The target is a DUF1330 domain-containing protein from Pseudomonadota, and the binder is an antibody Fv with a heavy and a light chain.

Target sequence: MEKQTFMVVEATPNPENMEDLKTYGSQSYAILEKHGGVRVANYNVESVLGSGLDSGEKPALIGVFSFPSPEAIQNLLFNDPDYQKLVPFRDKGFKSIRFFVCSE

Starting design: VH: EVQLQQSGPVLVKPGASVKISCKASGYNITYQPMHWVRQSNGKSLEWIGRIIAGYGLISYKHNFKDKASLTVDKSSSTAYMELHSLTSEDSAVYYCARGLLGYWGQGTTLTVSS VL: QAVVTQESALTTSPGETVTLTCRSSTGAVGKKYFANWVQEKPDHLFTGLIAGTNYRIPGVPARFSGSLIGDKAALTITGAQTEDEAIYFCALQGASNVVFGGGTKLTVL

Folding the sequences together gives this model.
């Protein structure tokens, strides 16, 4: 019984840095694919409903990617120089971005 | 310019604990891995563990799980390694190293002597 | 537990090309691990040279390059210089762990 791993991405673009966002977006997916990542879904967030969550930035985007393992996600995010070169563009292009390591 | 400045040499007795610091400058310490490594008697390097403080991720080599505790003080840009229950076998030079192991601290000599 | 094996010592001459290798007991390098190369010079001076198997760290001279040769990681110094005399460690970086080799002492005569 093997659990499927997902990376759920919660992000808010920075409209003042759209070039950085485009640079990150145009190059990051190929690197995710190198680590076995596959895009499952992308959503635009219309609204956030609920309680206890009022102090942070509201996400504008939800991305869902399948990965072979949690280890593949860590290798992508922390150990791959190709991805590390994109981190400055990511950090300028988004006001916030969070990576949730999930299982079914 | 990335720099990692470690605390000075330490001489302690067996059974003691020690806390070694690694002050980072030239980058944001919070979201980059910080590795800790030791070199005993000028021999091979031994990886101790890694912390990514902003993500709450800490990993240790198995034999260091009860020996070392890794933390980061984000406000001072300083990583810490606390070593517990020291024995003479823990005498070594201890290093911090950033993420991809490109940048290293100058080392902290720990001597455990009865 | 992974064991990382390197040549214990190599000798070269200024201007020569020399290749250091790094092998893992648990599998081919580049499948589960990135290979990183670190140089130790006298007085415990450690400097990273290569990360991600083939990425040269900024500021590292172009004569240093990283690659895969068969099931091994390789550090190649093209046109060795006398200041390259040092100990070179291979570090195999997995998702949440690192395993160092024993180091290769390079002598440049």
């Amino acid at each position: 019984m093997e659990k499927q791993t997902f990376m759920v991405v919660e992000a808010t673009p920075n409209p003042e840095n759209m070039e950085d966002l485009k640079t990150y977006g145009s190059q990051s997916y190929a690197i995710l694919e190198k680590h076995g990542g596959v895009r499952v879904a992308n959503y635009n967030v219309e609204s956030v409903l609920g309680s206890g969550l009022d102090s942070g930035e509201k996400p504008a985007l939800i991305g869902v990617f399948s990965f072979p393992s949690p280890e593949a996600i860590q290798n992508l995010l922390f150990n791959d120089p190709d991805y590390q070169k994109l981190v400055p563009f990511r950090d300028k292009g988004f006001k916030s971005i969070r990576f949730f390591v999930c299982s079914e | 310019e990335v720099q990692l400045q470690q605390s000075g040499p330490v001489l302690v007795k067996p059974g003691a604990s020690v806390k070694i610091s690694c002050k980072a400058s030239g980058y944001n310490i919070t979201y980059q891995p910080m590795h800790w490594v030791r070199q005993s008697n000028g021999k091979s390097l031994e990886w101790i563990g890694r912390i990514i403080a902003g993500y709450g991720l800490i990993s240790y080599k198995h034999n260091f799980k009860d020996k070392a505790s890794l933390t980061v003080d984000k406000s001072s840009s300083t990583a810490y390694m606390e070593l517990h229950s020291l024995t003479s076998e823990d005498s070594a030079v201890y290093y911090c190293a950033r993420g991809l192991l490109g940048y290293w601290g100058q080392g902290t000599t720990l001597t455990v002597s009865s | 537990q992974a064991v990382v094996t390197q040549e214990s010592a190599l000798t070269t001459s200024p201007g020569e090309t020399v290749t250091l290798t790094c092998r893992s007991s648990t599998g081919a390098v580049g499948k589960k691990y990135f290979a990183n190369w670190v140089q130790e010079k006298p007085d415990h001076l450690f400097t990273g040279l290569i990360a991600g198997t083939n990425y040269r760290i900024p500021g590292v001279p172009a004569r240093f390059s990283g690659s895969l040769i068969g099931d091994k990681a390789a550090l190649t110094i093209t046109g060795a210089q006398t200041e390259d005399e040092a100990i070179y460690f291979c570090a195999l970086q997995g998702a949440s762990n690192v395993v160092f080799g024993g180091g290769t002492k390079l002598t440049v005569l």

The site is mostly helical, covering the target's stretch from Glu71 to Asp91 and a few neighbouring residues. Numbering runs sequentially along each chain, without an antibody numbering scheme. All structures and outcomes here are predictions, with no binding experiments behind them. Each variant is made from the best design so far, called the baseline, and compared with it.

Q: Could you tell me whether light Gly52→Leu improves affinity for the target?

A: No, predicted affinity drops sharply. Light Gly52, in CDR-L2, only grazes target Pro81. With leucine the complex cannot be modelled reliably, so its contacts are unknown. Glycine has no side chain, and there may be no room here for a bulky one. The starting design remains the baseline.

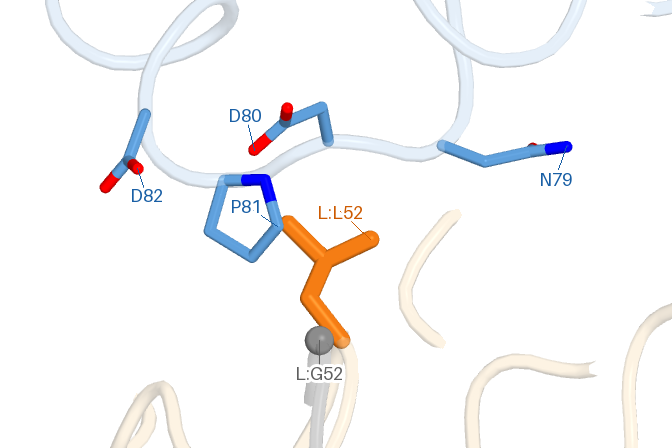
Light Gly52→Leu laid onto the earlier design's pose, with the old residue gray, the new side chain orange and target Asn79, Asp80, Pro81 and Asp82 blue. Here and below, any dashes link polar atoms that lie close in one sampled model; the description keeps to bonds found in a majority of the models.

Q: Is the binder improved by light Gly94→Ala?

A: It appears not; predicted binding hardly changes. Light Gly94, in CDR-L3, hydrogen-bonds through its backbone to target Asn79. Alanine loses that bond and only brushes target Asn75 and Asn79, while light Phe34 gains packing against target Asn75, which may compensate. Glycine stays.

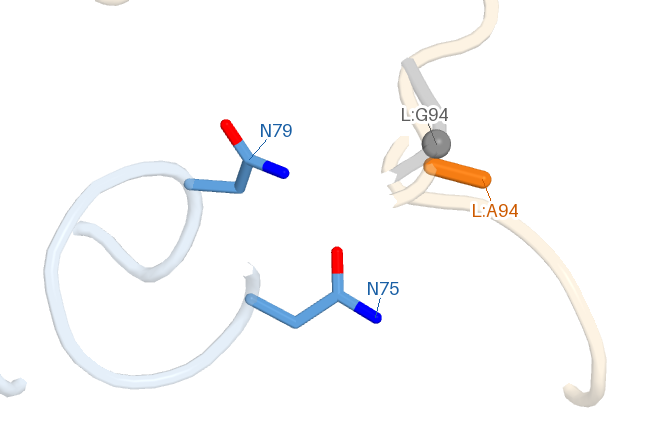
Light Gly94→Ala beside target Asn75 and Asn79.

Q: How would you characterise the impact of heavy Pro33→Met on the bound state?

A: The modelled bound state is greatly destabilised. Heavy Pro33, in CDR-H1, rests against target Phe78, and the variant yields no trustworthy arrangement of the complex. Proline's compact ring may both fit that aromatic side chain and brace the loop in a way that long, flexible methionine cannot. Proline is kept.

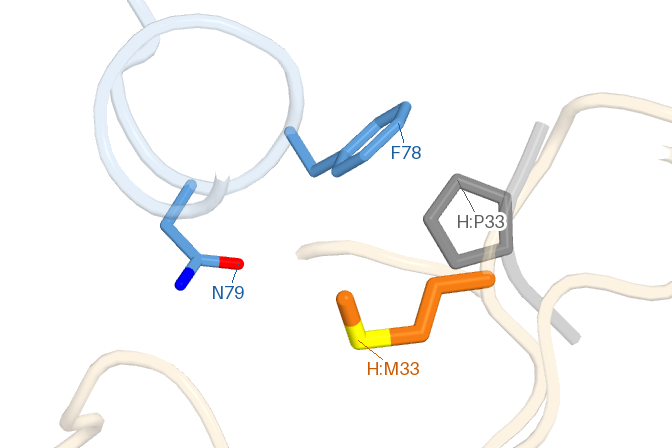
Heavy Pro33→Met with target Phe78 and Asn79.

Q: Is the light Phe34→Met variant better, worse or the same as the baseline?

A: About the same, by prediction. Light Phe34, in CDR-L1, lies against target His35, Asn79 and Asp80, whereas methionine keeps only the Asp80 contact. The ring's broader coverage seems to add little. The replacement is not carried forward.

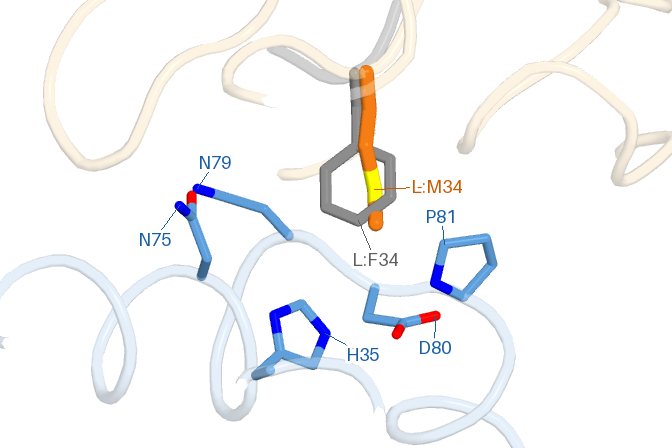
Light Phe34→Met near target His35, Asn79 and Asp80.

Q: Does light Gly94→Arg improve affinity?

A: No, predicted affinity is steady. Arginine merely skims target Asn75 and Asn79. The backbone hydrogen bond to target Asn79 disappears, as do light Gln93's hydrogen bond and packing with that residue. These losses do not explain the level result, and the baseline stands.

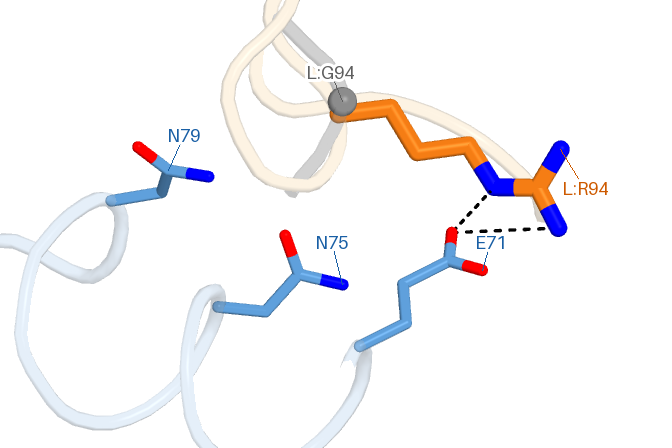
Light Gly94→Arg with target Glu71, Asn75 and Asn79.

Q: Is the binder improved by heavy Tyr31→Ser/heavy Tyr55→Phe?

A: It appears so; predicted binding improves greatly. In CDR-H1, heavy Tyr31 has no consistent target contact, while serine lightly touches target Val87, Arg90 and Asp91. In CDR-H2, heavy Phe55 keeps tyrosine's contact with target Phe78 and also reaches target Phe99. The hydrogen bonds from heavy Gln32 to target Gln84 and from the light Ala95 backbone to target Asn75 are lost.

Removing the hydroxyl may suit the nonpolar phenylalanine patch, and a small serine may let its loop settle closer, but neither replacement is tested alone. Both enter the new baseline.

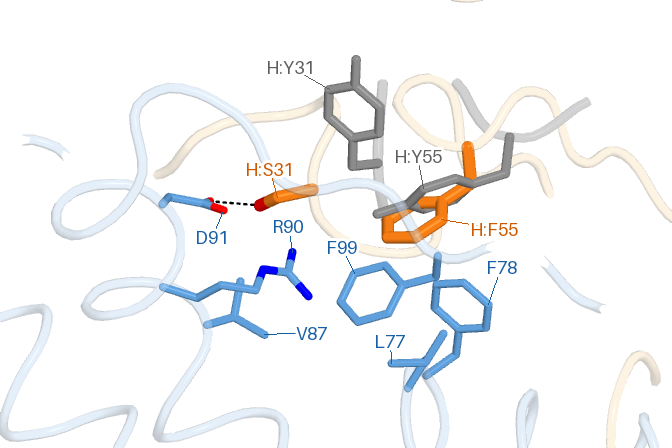
Heavy Tyr31→Ser/heavy Tyr55→Phe among target Phe78, Val87, Arg90, Asp91 and Phe99.

Q: What is the impact of heavy Gln32→Tyr on the bound state?

A: The modelled bound state is stabilised. Heavy Gln32, in CDR-H1, now makes only glancing contact with target Gln84. Tyrosine packs against both target Gln84 and Val87, so its broad, rigid ring probably covers this helical surface better than a flexible amide does. The replacement joins the baseline.

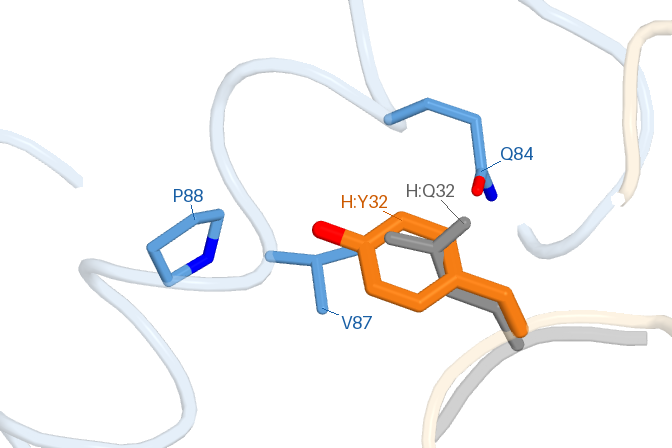
Heavy Gln32→Tyr beside target Gln84, Val87 and Pro88.

Q: Is heavy Ile52→Val better, worse or the same for binding?

A: Much the same, as computed. Both side chains at this CDR-H2 position sit against target Phe78. Valine is one carbon smaller but still branched and nonpolar, which apparently suffices. The baseline keeps isoleucine.

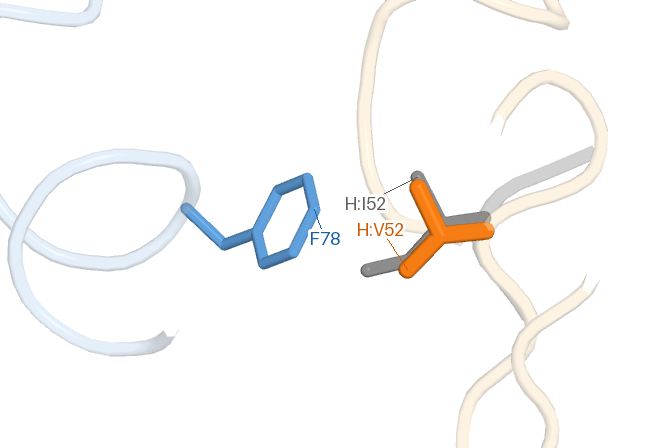
Heavy Ile52→Val next to target Phe78.

Q: Could you tell me whether heavy Leu100→Ile improves affinity?

A: No, computed affinity holds steady. Heavy Leu100, in CDR-H3, contacts target Asn79, Pro81 and Gln84. Isoleucine gives up Gln84 but retains the others, suggesting that similar hydrophobic bulk serves despite different branching. Leucine remains.

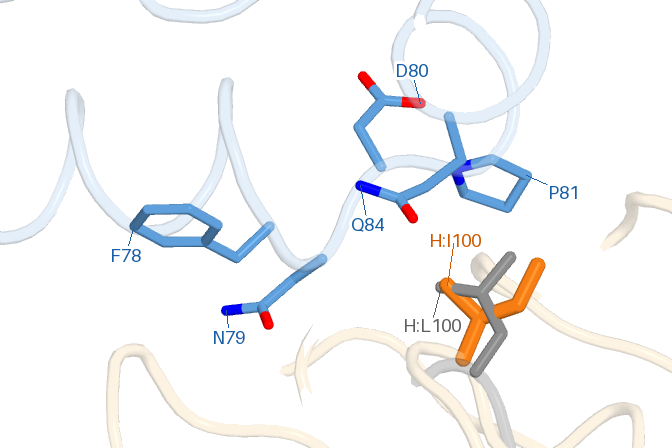
Heavy Leu100→Ile with target Asn79, Pro81 and Gln84.

Q: Is the binder improved by light Ile57→Phe?

A: It appears not; predicted binding is essentially unchanged. Neither residue at this CDR-L2 position keeps contact with the target, so the ring probably has nothing to engage. Light Phe34 loses its packing with target Asp80 at no evident cost. The variant is set aside.

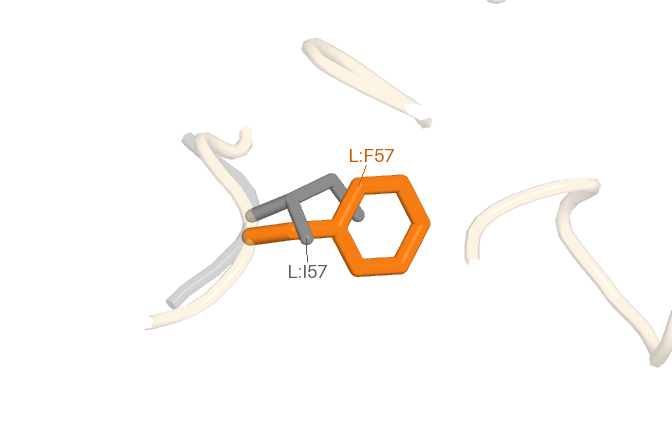
Light Ile57→Phe, with no target residue close enough to draw.

Q: How would you characterise the effect of heavy Tyr32→Leu on the bound state?

A: The bound state is predicted to be destabilised. Leucine still meets target Gln84 but loses tyrosine's contact with target Val87, and heavy Pro33 no longer packs against target Phe78. A new hydrogen bond from heavy Arg50 to target Asn79 apparently cannot make up for this. The ring's reach and shape seem to matter beyond hydrophobicity alone, and tyrosine stays.

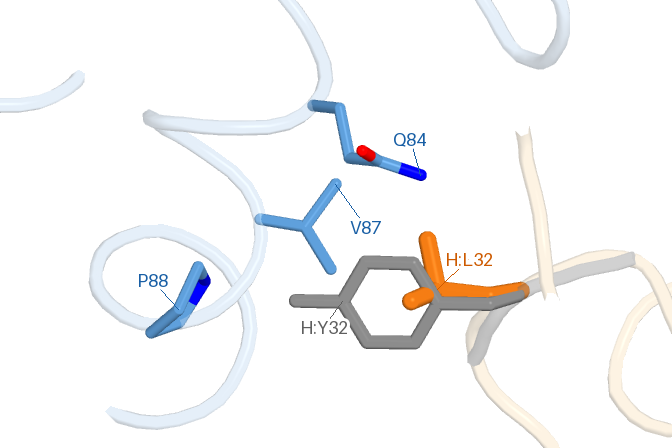
Heavy Tyr32→Leu near target Gln84, Val87 and Pro88.

Q: Is the light Phe34→Leu variant better, worse or the same as the baseline?

A: About the same in predicted binding. Phenylalanine here spans target His35, Asn75, Asn79 and Asp80, while leucine just grazes Asn79. As with methionine, shedding contacts costs little, which suggests that a position can touch much of the site without contributing much. The baseline is unchanged.

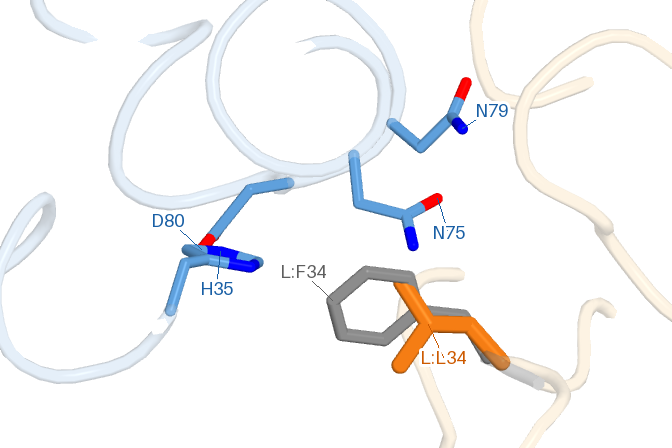
Light Phe34→Leu with target His35, Asn75, Asn79 and Asp80.

Q: Does heavy Thr30→Leu improve affinity for the target?

A: No, expected affinity stays level. Although this position lies in CDR-H1 near contacting residues, neither threonine nor leucine engages the target consistently. The added nonpolar surface presumably finds no partner, and threonine is retained.

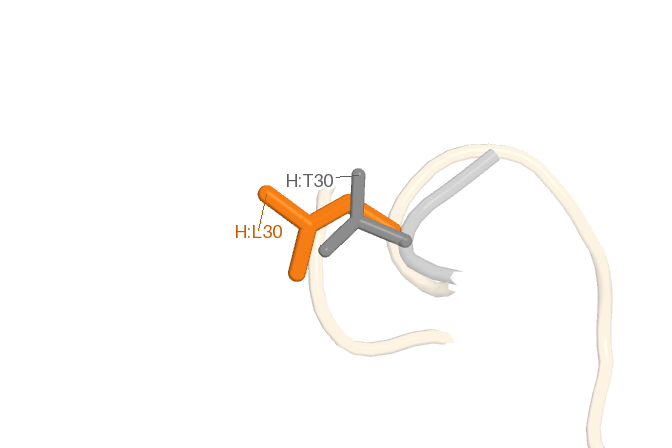
Heavy Thr30→Leu, with no target residue near enough to show.

Q: Is the binder improved by light Phe34→Tyr?

A: It appears not; the prediction scarcely moves. Tyrosine adds a hydrogen bond to target His35 and keeps the packing with target His35, Asn79 and Asp80, though not Asn75. The new bond may only repay the cost of taking polar groups out of water. Phenylalanine stays.

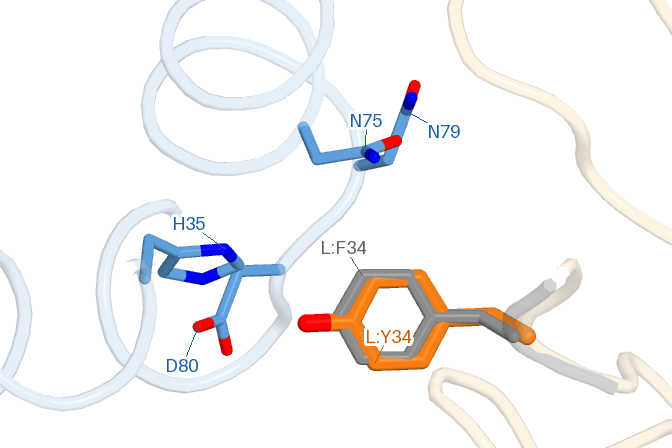
Light Phe34→Tyr beside target His35, Asn75, Asn79 and Asp80.

Q: What does heavy Tyr32→Asp/light Gly94→Ala do to the bound state?

A: The modelled bound state is strongly destabilised. Aspartate only skims target Gln84 and Val87, where tyrosine packs. Light Ala94 again trades the backbone bond to target Asn79 for faint contact with Asn75 and Asn79. Elsewhere, hydrogen bonds form from heavy Arg50 to target Asn79 and from the light Ala95 backbone to target Asn75.

Since light Gly94→Ala alone is neutral in the starting design, aspartate is the likelier cause: a short, charged side chain is poorly suited to covering valine. Neither replacement is kept.

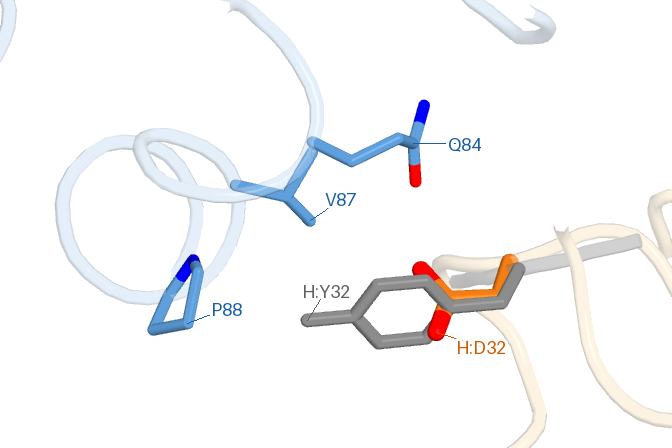
Heavy Tyr32→Asp with target Gln84, Val87 and Pro88.

Q: Is heavy Ile52→Val/heavy Leu100→Ile better, worse or the same as the baseline?

A: Predicted to be about the same. Heavy Val52 preserves the contact with target Phe78, and heavy Ile100 those with target Asn79, Pro81 and Gln84, while light Phe34 loses its packing with target Asn75. These conservative replacements seem as well tolerated together as apart, but are not adopted.

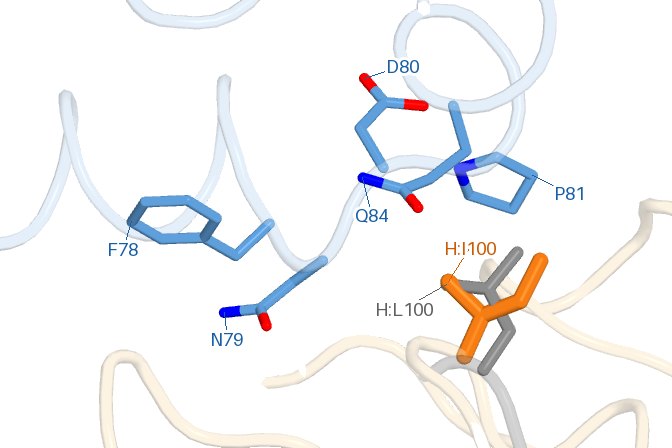
Heavy Leu100→Ile in the paired variant, near target Asn79, Pro81 and Gln84.

Q: Could you tell me whether heavy Leu100→Ser/light Ala95→Asn improves affinity?

A: No, predicted affinity falls steeply. In the baseline, heavy Leu100 lies against target Asn79, Pro81 and Gln84, while light Ala95, in CDR-L3, meets target Glu71 and hydrogen-bonds through its backbone to target Asn79. The variant cannot be placed on the target with confidence. Serine may remove useful hydrophobic bulk, or asparagine may crowd its neighbours, but the effects cannot be separated. The baseline stands.

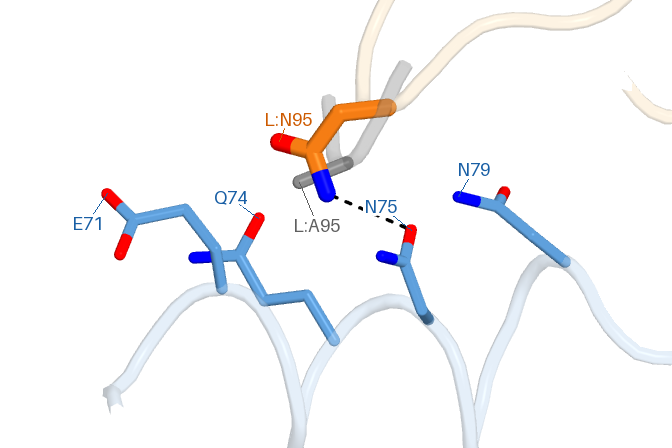
Light Ala95→Asn with target Glu71, Gln74, Asn75 and Asn79.

The best design overall carries heavy Tyr31→Ser/heavy Gln32→Tyr/heavy Tyr55→Phe with the light chain unchanged. It is predicted to bind far better than the start, and its interface is modelled confidently.

Final design: VH: EVQLQQSGPVLVKPGASVKISCKASGYNITSYPMHWVRQSNGKSLEWIGRIIAGFGLISYKHNFKDKASLTVDKSSSTAYMELHSLTSEDSAVYYCARGLLGYWGQGTTLTVSS VL: QAVVTQESALTTSPGETVTLTCRSSTGAVGKKYFANWVQEKPDHLFTGLIAGTNYRIPGVPARFSGSLIGDKAALTITGAQTEDEAIYFCALQGASNVVFGGGTKLTVL

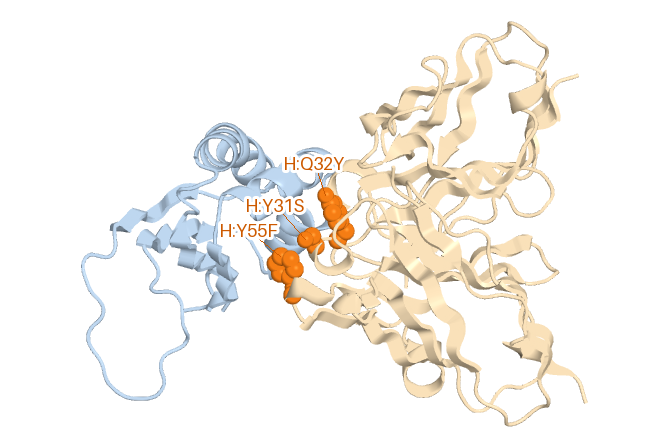
The whole final complex, with the target pale blue, the binder pale orange and the side chains that differ from the start as orange spheres.

The predictions favour a binder whose heavy chain covers the target's nonpolar surfaces closely. Around target Phe78, that means proline at heavy 33, a branched aliphatic residue at heavy 52, leucine at heavy 57 and phenylalanine at heavy 55, which also reaches target Phe99. The gain with heavy Phe55 is seen only together with heavy Ser31, which hydrogen-bonds to target Asp91 in the final model. At heavy 32, a tyrosine across target Gln84 and Val87 is favoured over glutamine, leucine and probably aspartate. At heavy 100, either leucine or isoleucine serves against target Asn79 and Pro81.

Heavy Arg50 hydrogen-bonds to target Gln74, and light Tyr55 rests on target Pro81 and Lys85, though neither position is varied. Light 34 and light 94 tolerate the replacements tried without benefit, as do the non-contacting heavy 30 and light 57. The predictions argue against bulk at light Gly52, a long side chain in place of heavy Pro33, loss of the ring at heavy 32, and serine at heavy 100 combined with asparagine at light 95.